# Nanobody designs against an FeS assembly SUF system protein

The target was the FeS assembly SUF system protein from Flavobacteriaceae, with this sequence: MENLEKENQIIDQLKMVYDPEIPVNVYDLGLIYDCKILAEDRVEILMTLTSPSCAMAGMIVDEVRERVSELDFIKKTTVELTWDPPWDKILMSDEALLLLGFM

The starting nanobody, numbered sequentially along its chain, was: QVQLQESGGGLVQAGGSLRLSCTTSGLFIGINAMSWFRQAPGEEREFVGAIMTRGSYTDYADSVKGRFTISRDNAKNTFYLQMNSLKTEDTAVYYCAATSTYITRDPDELDYWGQGTQVTVSS

Backbone model:
Amino acid sequence: MENLEKENQIIDQLKMVYDPEIPVNVYDLGLIYDCKILAEDRVEILMTLTSPSCAMAGMIVDEVRERVSELDFIKKTTVELTWDPPWDKILMSDEALLLLGFM
Amino acid sequence: QVQLQESGGGLVQAGGSLRLSCTTSGLFIGINAMSWFRQAPGEEREFVGAIMTRGSYTDYADSVKGRFTISRDNAKNTFYLQMNSLKTEDTAVYYCAATSTYITRDPDELDYWGQGTQVTVSS
């Protein structure tokens, strides 16, 4: 499977995970800071949240891990949370910015 | 990891146009900004312009504003630098670079770099 096809499948799974307070998925919010496919079909994801005080942080991280792990070519997914750098609205897609009234 | 490959450099007369391409390989999911830098012999790398990967927000150096345009082809994971009205001072090796964070003009904050492509503008 080509890396572009794998990338698109991972993006599709990430688009199913929504922020509990903002009606935008984690990919379109720009919350994904890194994604690596490693040896033995392992995927490592570095992500952030819109606020470091988000009470739902653990649930969102767990959902990202579970959704990405549903892909047949992935045997293990790890997700690391960071706030460095902090999230900013400019990381959102144009569609998300328009939906939320920033454009 | 992400690997970047520039192409499209060459020799062009002043006033001419050239389009550079930056093709990515590996996962590009976490890359939030793509930048072009250039370096003339004996000089430090100079910011040219940048684009957010999921949106249309762009930033350009004053020296190229209005003449250069950055764009993205999502179907090919390819970024372009369209260079119009080229001047001899645009002669340099052009690099594409990528980062997981905001657009930055500081080359030390870029995570991934291509190998560069030579652009030479003759008078």
């Amino acid at each position: 499977m080509e890396n572009l096809e794998k990338e698109n499948q991972i993006i599709d799974q990430l688009k199913m995970v929504y922020d509990p307070e903002i009606p935008v998925n984690v990919y379109d919010l720009g919350l994904i800071y890194d994604c690596k496919i490693l040896a033995e079909d392992r995927v490592e994801i570095l992500m952030t949240l819109t606020s470091p005080s988000c009470a739902m942080a653990g649930m969102i991280v767990d959902e990202v891990r579970e959704r990405v792990s549903e892909l047949d070519f992935i045997k293990k997914t790890t997700v690391e949370l960071t706030w460095d750098p902090p999230w900013d609205k400019i990381l959102m897609s144009d569609e998300a910015l328009l939906l939320l009234g920033f454009m | 990891q992400v690997q970047l490959q520039e192409s499209g450099g060459g020799l062009v007369q002043a006033g001419g146009s050239l389009r550079l391409s930056c093709t990515t390989s590996g996962l590009f999911i976490g890359i939030n900004a793509m930048s072009w830098f250039r370096q003339a012999p004996g000089e430090e790398r100079e910011f040219v312009g940048a684009i957010m990967t999921r949106g249309s927000y762009t930033d350009y150096a004053d020296s190229v504003k209005g003449r250069f345009t950055i764009s993205r082809d999502n179907a090919k994971n390819t970024f372009y630098l369209q260079m119009n009205s080229l001047k001899t001072e645009d002669t340099a090796v052009y690099y594409c670079a990528a980062t997981s964070t905001y657009i930055t003009r500081d080359p030390d904050e870029l995570d991934y770099w291509g190998q560069g492509t030579q652009v030479t503008v003759s008078s």

All structures and effects on binding described here were computed, and none was tested by experiment.

Design 1. The replacements G55→D + S56→N changed CDR2, where G55 had grazed target D94 and S56 had hydrogen-bonded to it. Compared with the baseline (the best design so far, here the starting nanobody), the pair was predicted to destabilize the complex. No reliable binding geometry emerged. Charge repulsion from D94 or disruption of the serine's bonds could have been responsible.

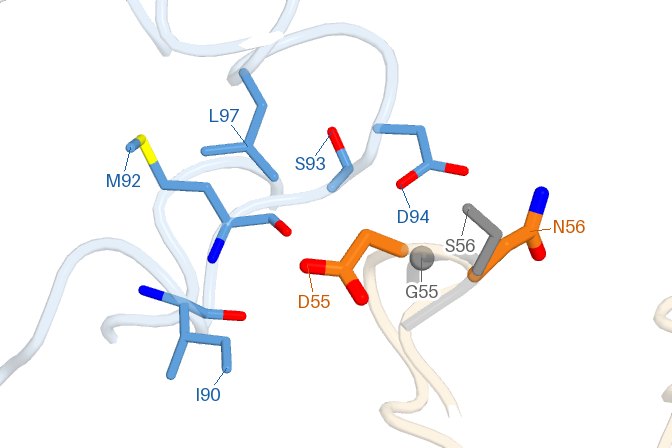
G55→D + S56→N overlaid on the baseline pose near target S93 and D94, with old side chains gray, new ones orange and target residues blue. Here and below, any dashes link polar atoms that lie close in one sampled model; only those that persist from model to model count as bonds in the text.

Design 2. G26→V added a branched side chain in CDR1, where the glycine had lightly touched N3 and E7 on a target helix. The modelled interface deteriorated, and the nanobody's placement became uncertain. Glycine can adopt backbone angles that valine cannot, so the loop may have needed that freedom.

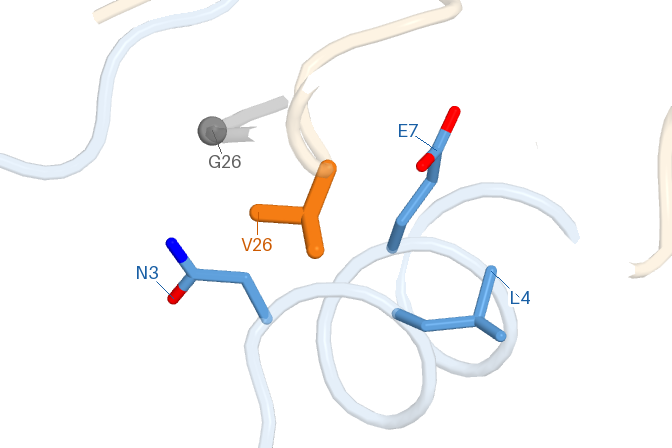
G26→V overlaid on the baseline pose, beside target N3, L4 and E7.

Design 3. In CDR2, G55→M + Y57→P replaced the glycine near target D94 and the tyrosine that rested against target I90. This combination was predicted to destabilize the complex and gave no dependable pose. Proline might have distorted the backbone, or methionine might have been too bulky, but the two effects could not be separated.

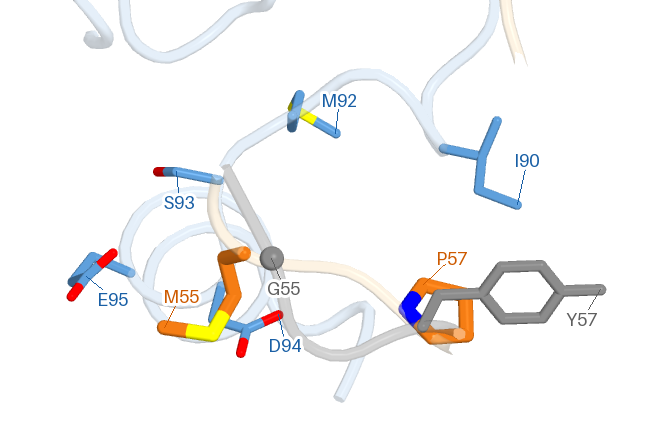
G55→M + Y57→P overlaid on the baseline pose, near target I90, S93 and D94.

Design 4. Binder G30, in CDR1, had only brushed the target stretch from I32 to C35. With G30→Y, the modelled interface deteriorated and no arrangement was trustworthy. A glycine lying so close to a target strand probably left too little room for an aromatic ring.

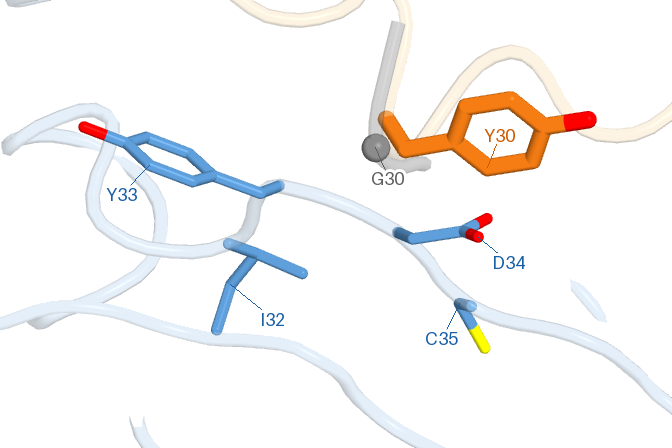
Binder G30→Y beside target I32, Y33, D34 and C35.

Design 5. Y57→F removed the hydroxyl from the CDR2 ring that lay against target I90. Predicted stability was essentially unchanged, and the baseline was retained. Phenylalanine made the same contact, suggesting that the nonpolar surface mattered here and the hydroxyl contributed little.

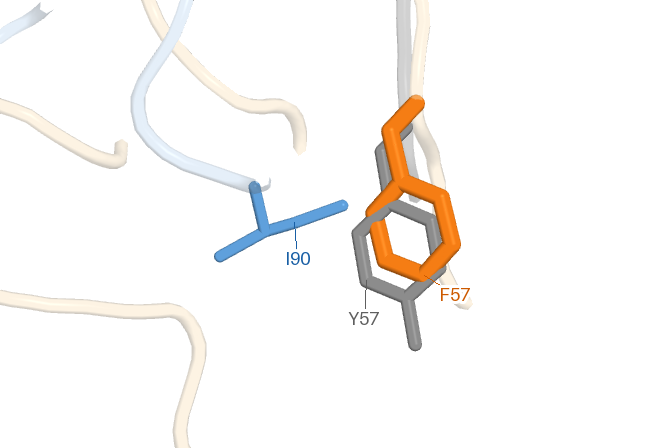
Y57→F next to target I90.

Design 6. N32→M exchanged a polar CDR1 residue that touched target L91 for a flexible, hydrophobic one. The replacement was predicted to destabilize the complex, leaving the binding geometry unresolved. Although methionine might seem a natural partner for leucine, hydrophobicity alone was apparently insufficient at this site.

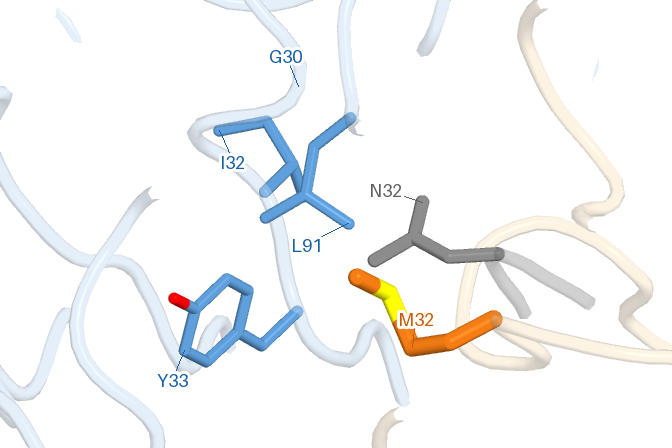
Binder N32→M among target G30, I32, Y33 and L91.

Design 7. S56→W + Y57→D altered two CDR2 neighbours, the serine hydrogen-bonded to target D94 and the tyrosine in contact with target I90. The modelled interface deteriorated, with no convincing pose. Tryptophan lacks serine's small hydroxyl, and aspartate is a poor partner for a hydrophobic residue, so either could have contributed.

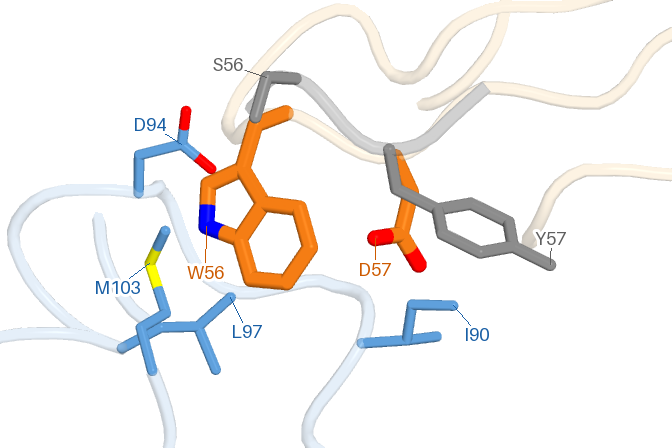
S56→W + Y57→D overlaid on the baseline pose, near target I90, D94 and L97.

Design 8. I29→Y enlarged a CDR1 residue that nestled among target E7, I10, I11, Y27 and C35 while its backbone hydrogen-bonded to E7. Tyrosine was predicted to destabilize the complex, and the nanobody could not be placed reliably. This largely nonpolar pocket probably suited a compact aliphatic side chain better than a long ring with a polar tip.

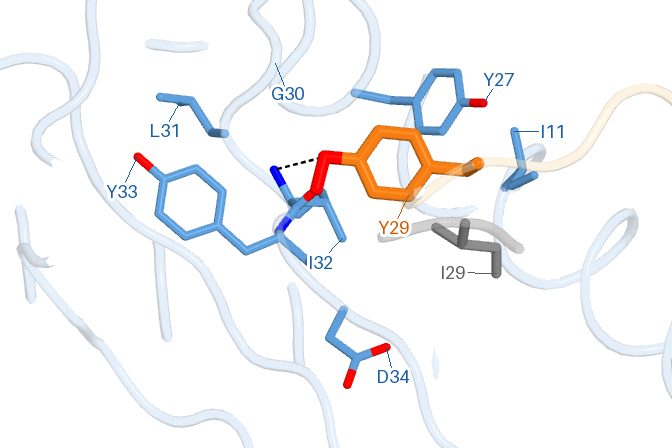
Binder I29→Y with target I11, Y27, L31 and I32.

Design 9. G55→S put a small polar side chain at the CDR2 position that had barely reached target D94. The modelled interface improved, and this design became the baseline. S55 sat against D94, although binder R54 lost its hydrogen bond to the backbone of target Y27. Serine may have filled a small gap without crowding it, unlike the larger residues tried there in pairs.

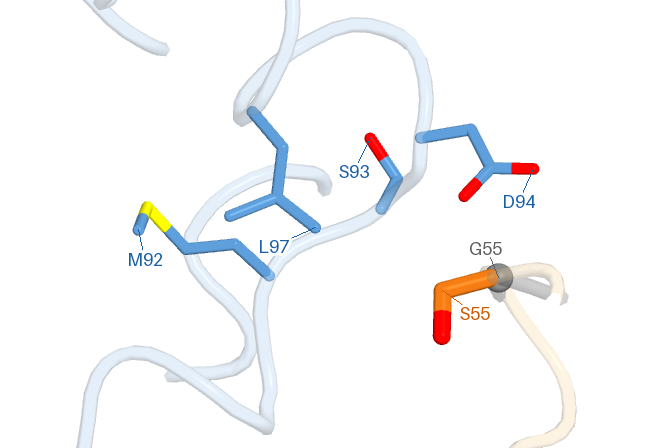
G55→S near target M92, S93 and D94.

Design 10. In CDR3, S100→H replaced a serine that made only glancing contact with target Y33. It was predicted to stabilize the complex and was carried forward. Histidine hydrogen-bonded to the backbone of Y33 and lay against both Y33 and D34. Binder T101 also gained contact with Y33, while binder I29 lost contact with target I32. The ring probably supplied both the reach and the polar atom needed to engage this strand.

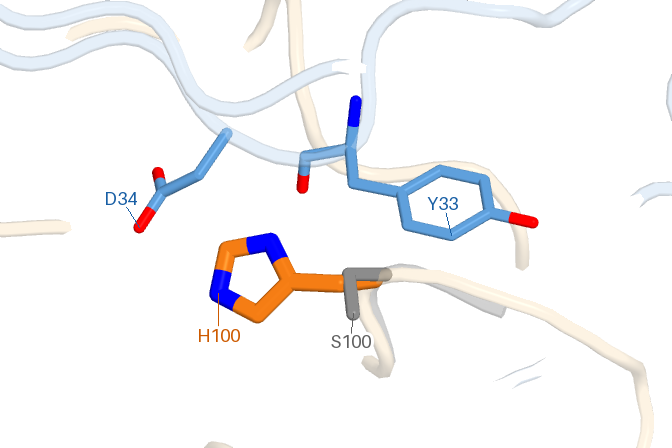
S100→H alongside target Y33 and D34.

Design 11. H100→N + Y102→P changed two CDR3 residues. H100 had engaged target Y33 and D34, while Y102 had covered target P85, D88, I90 and L91 and hydrogen-bonded to the backbone of P86. The modelled interface deteriorated sharply. N100 retained only packing with Y33, P102 reached only L91, and binder T101 lost its contact with Y33. Losing both hydrogen bonds and much of the packing probably explained the decline.

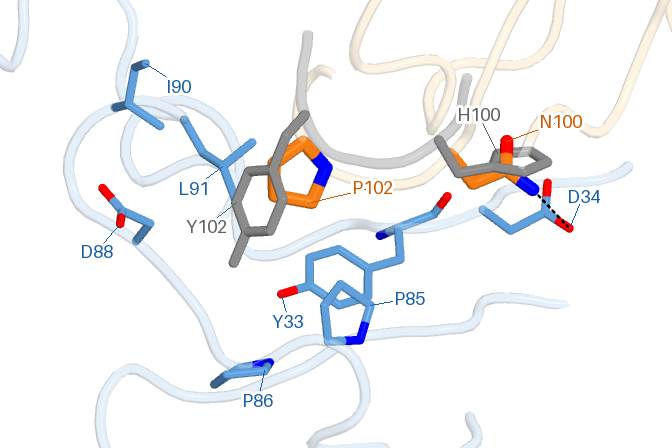
H100→N + Y102→P with target Y33, D34, P85, P86, I90 and L91.

Design 12. In CDR1, F28 had hydrogen-bonded to target E7 through its backbone, and N32 had touched target L91. F28→I + N32→Y was predicted to stabilize the complex, and both replacements entered the baseline. I28 preserved the backbone bond. Y32 kept the L91 contact, lay against target G30 and I32, and hydrogen-bonded to the backbones of both. Binder I29 regained target I32, while binder L27 lost target K36 and binder S55 lost its packing with target S93 and D94. Tyrosine's combination of ring and hydroxyl, which methionine lacked, offered a plausible explanation, although neither replacement was tested alone.

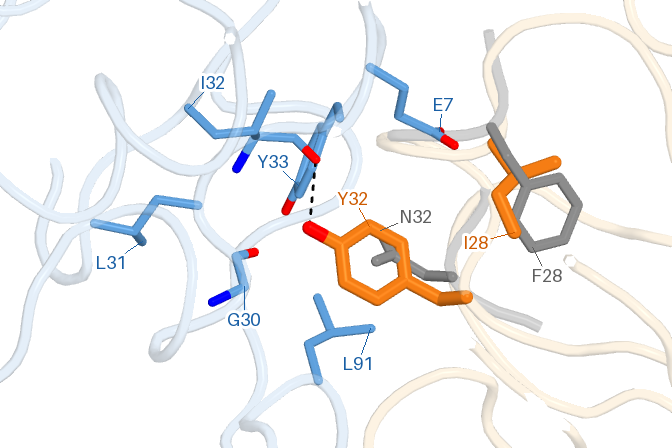
Binder F28→I + N32→Y with target E7, G30, I32 and L91.

Design 13. R54→H shortened a CDR2 residue that, in this baseline, hydrogen-bonded to both the side chain and backbone of target Y27. It also contacted target S93 and shared a backbone bond with D94. The modelled interface deteriorated. Histidine preserved these interactions except the bond to the Y27 backbone, and binder Y102 gained contact with target I90. Arginine's reach may have mattered, though design 9 had improved despite losing that same bond.

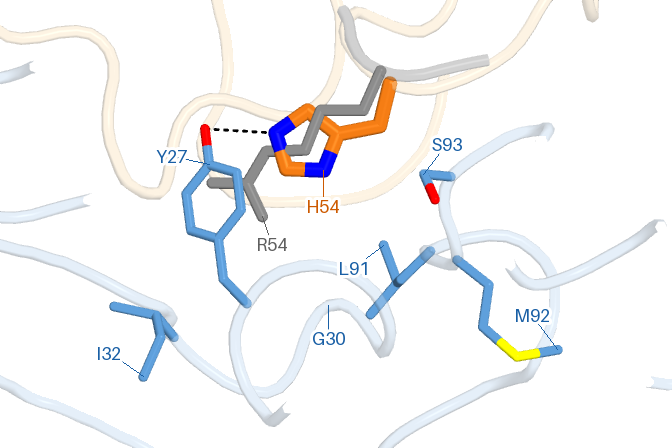
R54→H near target Y27, L91 and S93.

Design 14. I29→R + T101→R introduced positive charges into CDR1 and CDR3. I29 had occupied the pocket around target I10, I11 and C35, and T101 had rested on target P85. The pair was predicted to destabilize the complex severely, and no credible pose remained. Burying a charge in the nonpolar pocket was the likelier cause, although the pairing prevented a firm assignment.

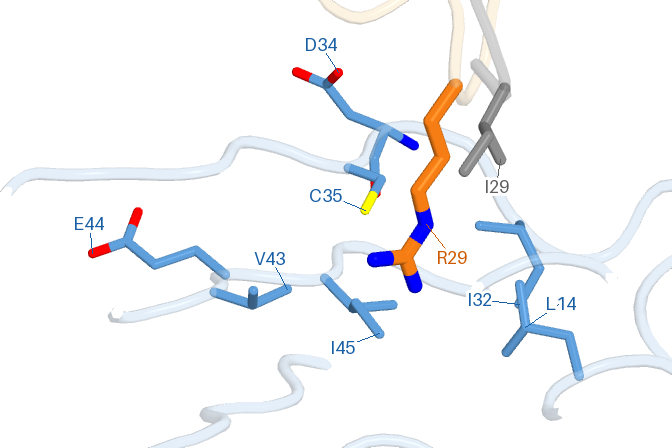
Binder I29→R overlaid on the baseline pose, near target L14, I32, C35 and I45.

Design 15. Y57→L + T101→Y replaced the CDR2 residue touching target I90 and the CDR3 residue touching target P85. The modelled interface improved, making this the new baseline. L57 still met I90, while Y101 contacted P85 and L91 and hydrogen-bonded to the backbone of target P86. Binder Y102 gained contact with I90 as binder M52 lost it. The longer reach at position 101 may have helped, but leucine could also have contributed.

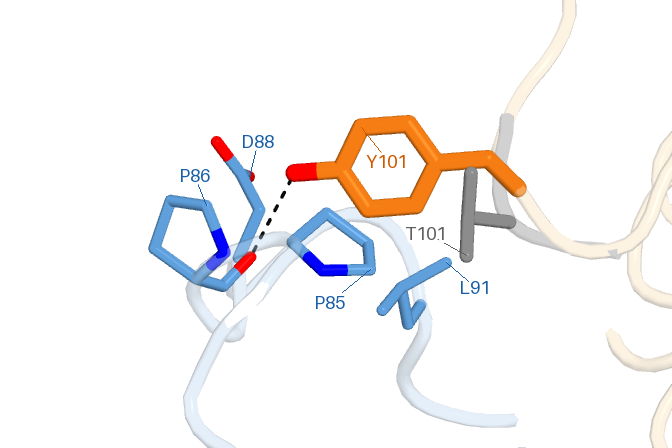
T101→Y beside target P85, P86, D88 and L91.

Design 16. S55→F + L57→D changed CDR2, where S55 had skimmed target M92, S93 and D94 and L57 had leaned on target I90. The modelled interface deteriorated greatly, and the nanobody had no well-defined position. Crowding at position 55 and a charge beside I90 were both plausible causes, consistent with designs 3 and 7.

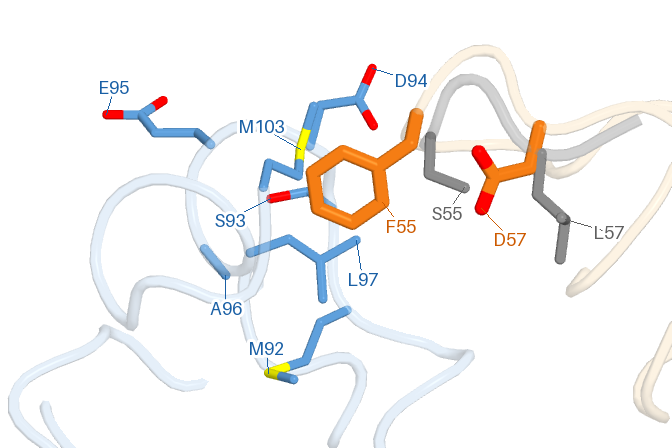
S55→F + L57→D overlaid on the baseline pose, near target M92, S93, D94 and L97.

Design 17. Y101→R replaced the CDR3 tyrosine that contacted target P85 and L91 and bonded to the P86 backbone. The modelled interface held about level, so the baseline kept tyrosine. Arginine made no persistent target contact, and the contacts did not explain why this cost so little. Its tolerance here pointed toward I29→R as the main problem in design 14, although the baselines differed.

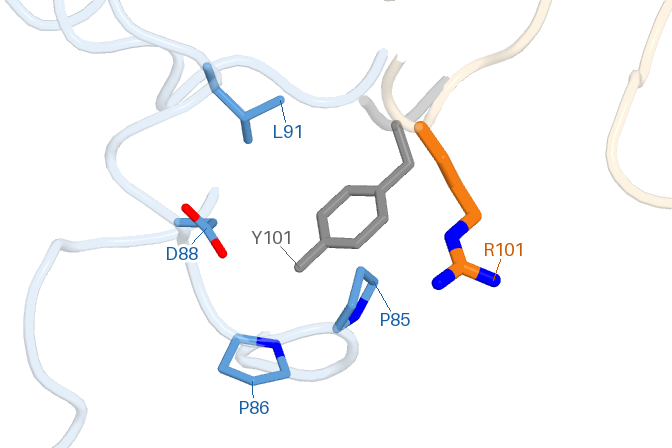
Y101→R near target P85, P86, D88 and L91.

Design 18. Y32→N + H100→N put asparagine in both CDR1 and CDR3. Binder Y32 had bonded to the backbones of target G30 and I32, and H100 to that of target Y33. A large destabilization of the complex was predicted. N32 retained only the L91 contact, and N100 scarcely reached Y33. Binder R54 also lost its bonds to target Y27, and binder Y101 lost contact with L91. The smaller amides apparently could not substitute for the rings, though their separate costs remained unknown.

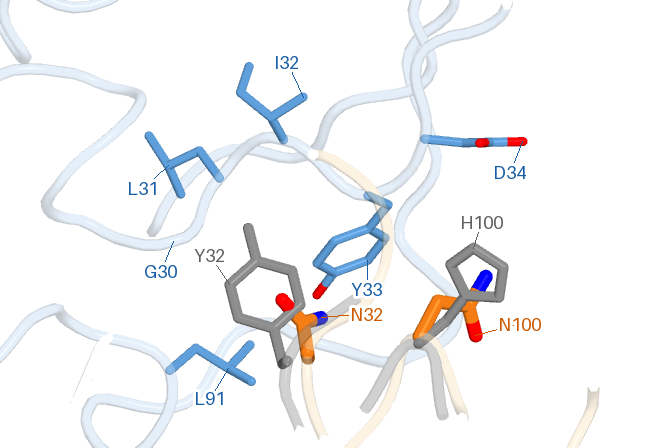
Binder Y32→N + H100→N with target G30, I32, Y33, D34 and L91.

Design 19. Y101→V placed a short, branched residue where the CDR3 tyrosine had engaged target P85, P86 and L91. It was predicted to destabilize the complex and was not kept. Valine touched target Y33, P85 and L91 but lacked the P86 bond. CDR1 contacts also shifted: binder I28 and I31 gained interactions, while binder L27 lost target E7, C35 and I37. Since arginine had also lacked the P86 bond, this rearrangement or valine's branched shape seemed a better explanation.

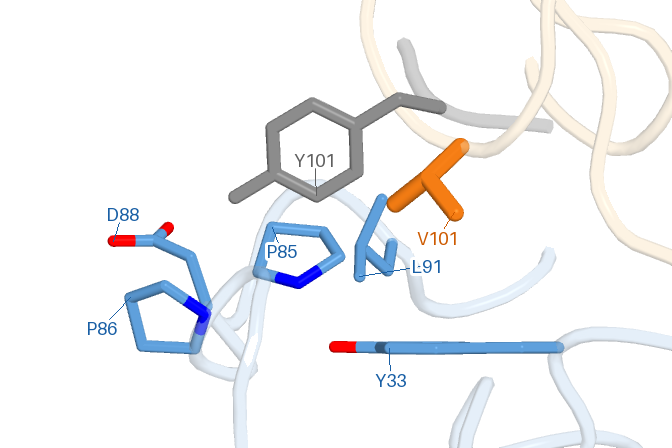
Y101→V with target Y33, P85, P86 and L91.

The best design overall was design 15, which carried F28→I + N32→Y + G55→S + Y57→L + S100→H + T101→Y. Its modelled interface was confidently placed and much improved over the starting one. Its sequence was: QVQLQESGGGLVQAGGSLRLSCTTSGLIIGIYAMSWFRQAPGEEREFVGAIMTRSSLTDYADSVKGRFTISRDNAKNTFYLQMNSLKTEDTAVYYCAATHYYITRDPDELDYWGQGTQVTVSS

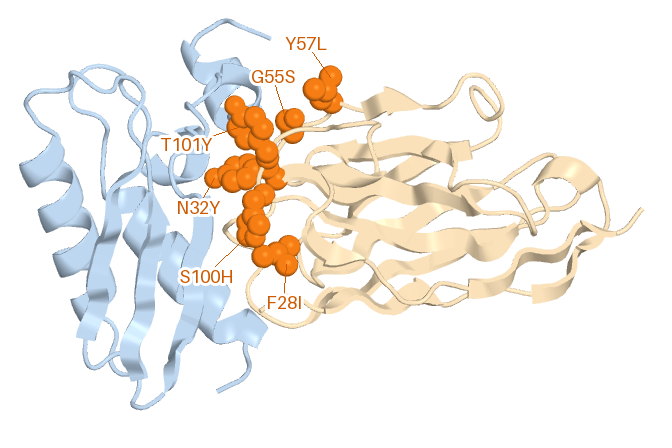
The whole final complex, with the target pale blue, the binder pale orange and side chains that differ from the start shown as orange spheres.

In CDR1, the predictions favored compact, hydrophobic I29 in the pocket around target I10, I11 and C35, with binder L27 packing nearby and the backbones of binder residues 28 and 29 bonding to target E7. They also favored rings able to hydrogen-bond to the target's backbone: binder Y32 at target G30 and I32, and binder H100 at target Y33.

In CDR2, they favored long, polar R54 against target Y27, small serines at 55 and 56 near target D94, and a nonpolar surface at 57 against target I90. In CDR3, Y102 covered target I90 and L91, while position 101 accepted tyrosine or arginine better than valine.

The predictions argued against enlarging binder G26, G30 or I29 in the ways tried, and against methionine at binder position 32. With less certainty, because the replacements came in pairs, they disfavored charge at binder position 29, larger residues at 55 or 56, aspartate at 57, proline at 57 or 102, and asparagine in place of the rings at 32 and 100.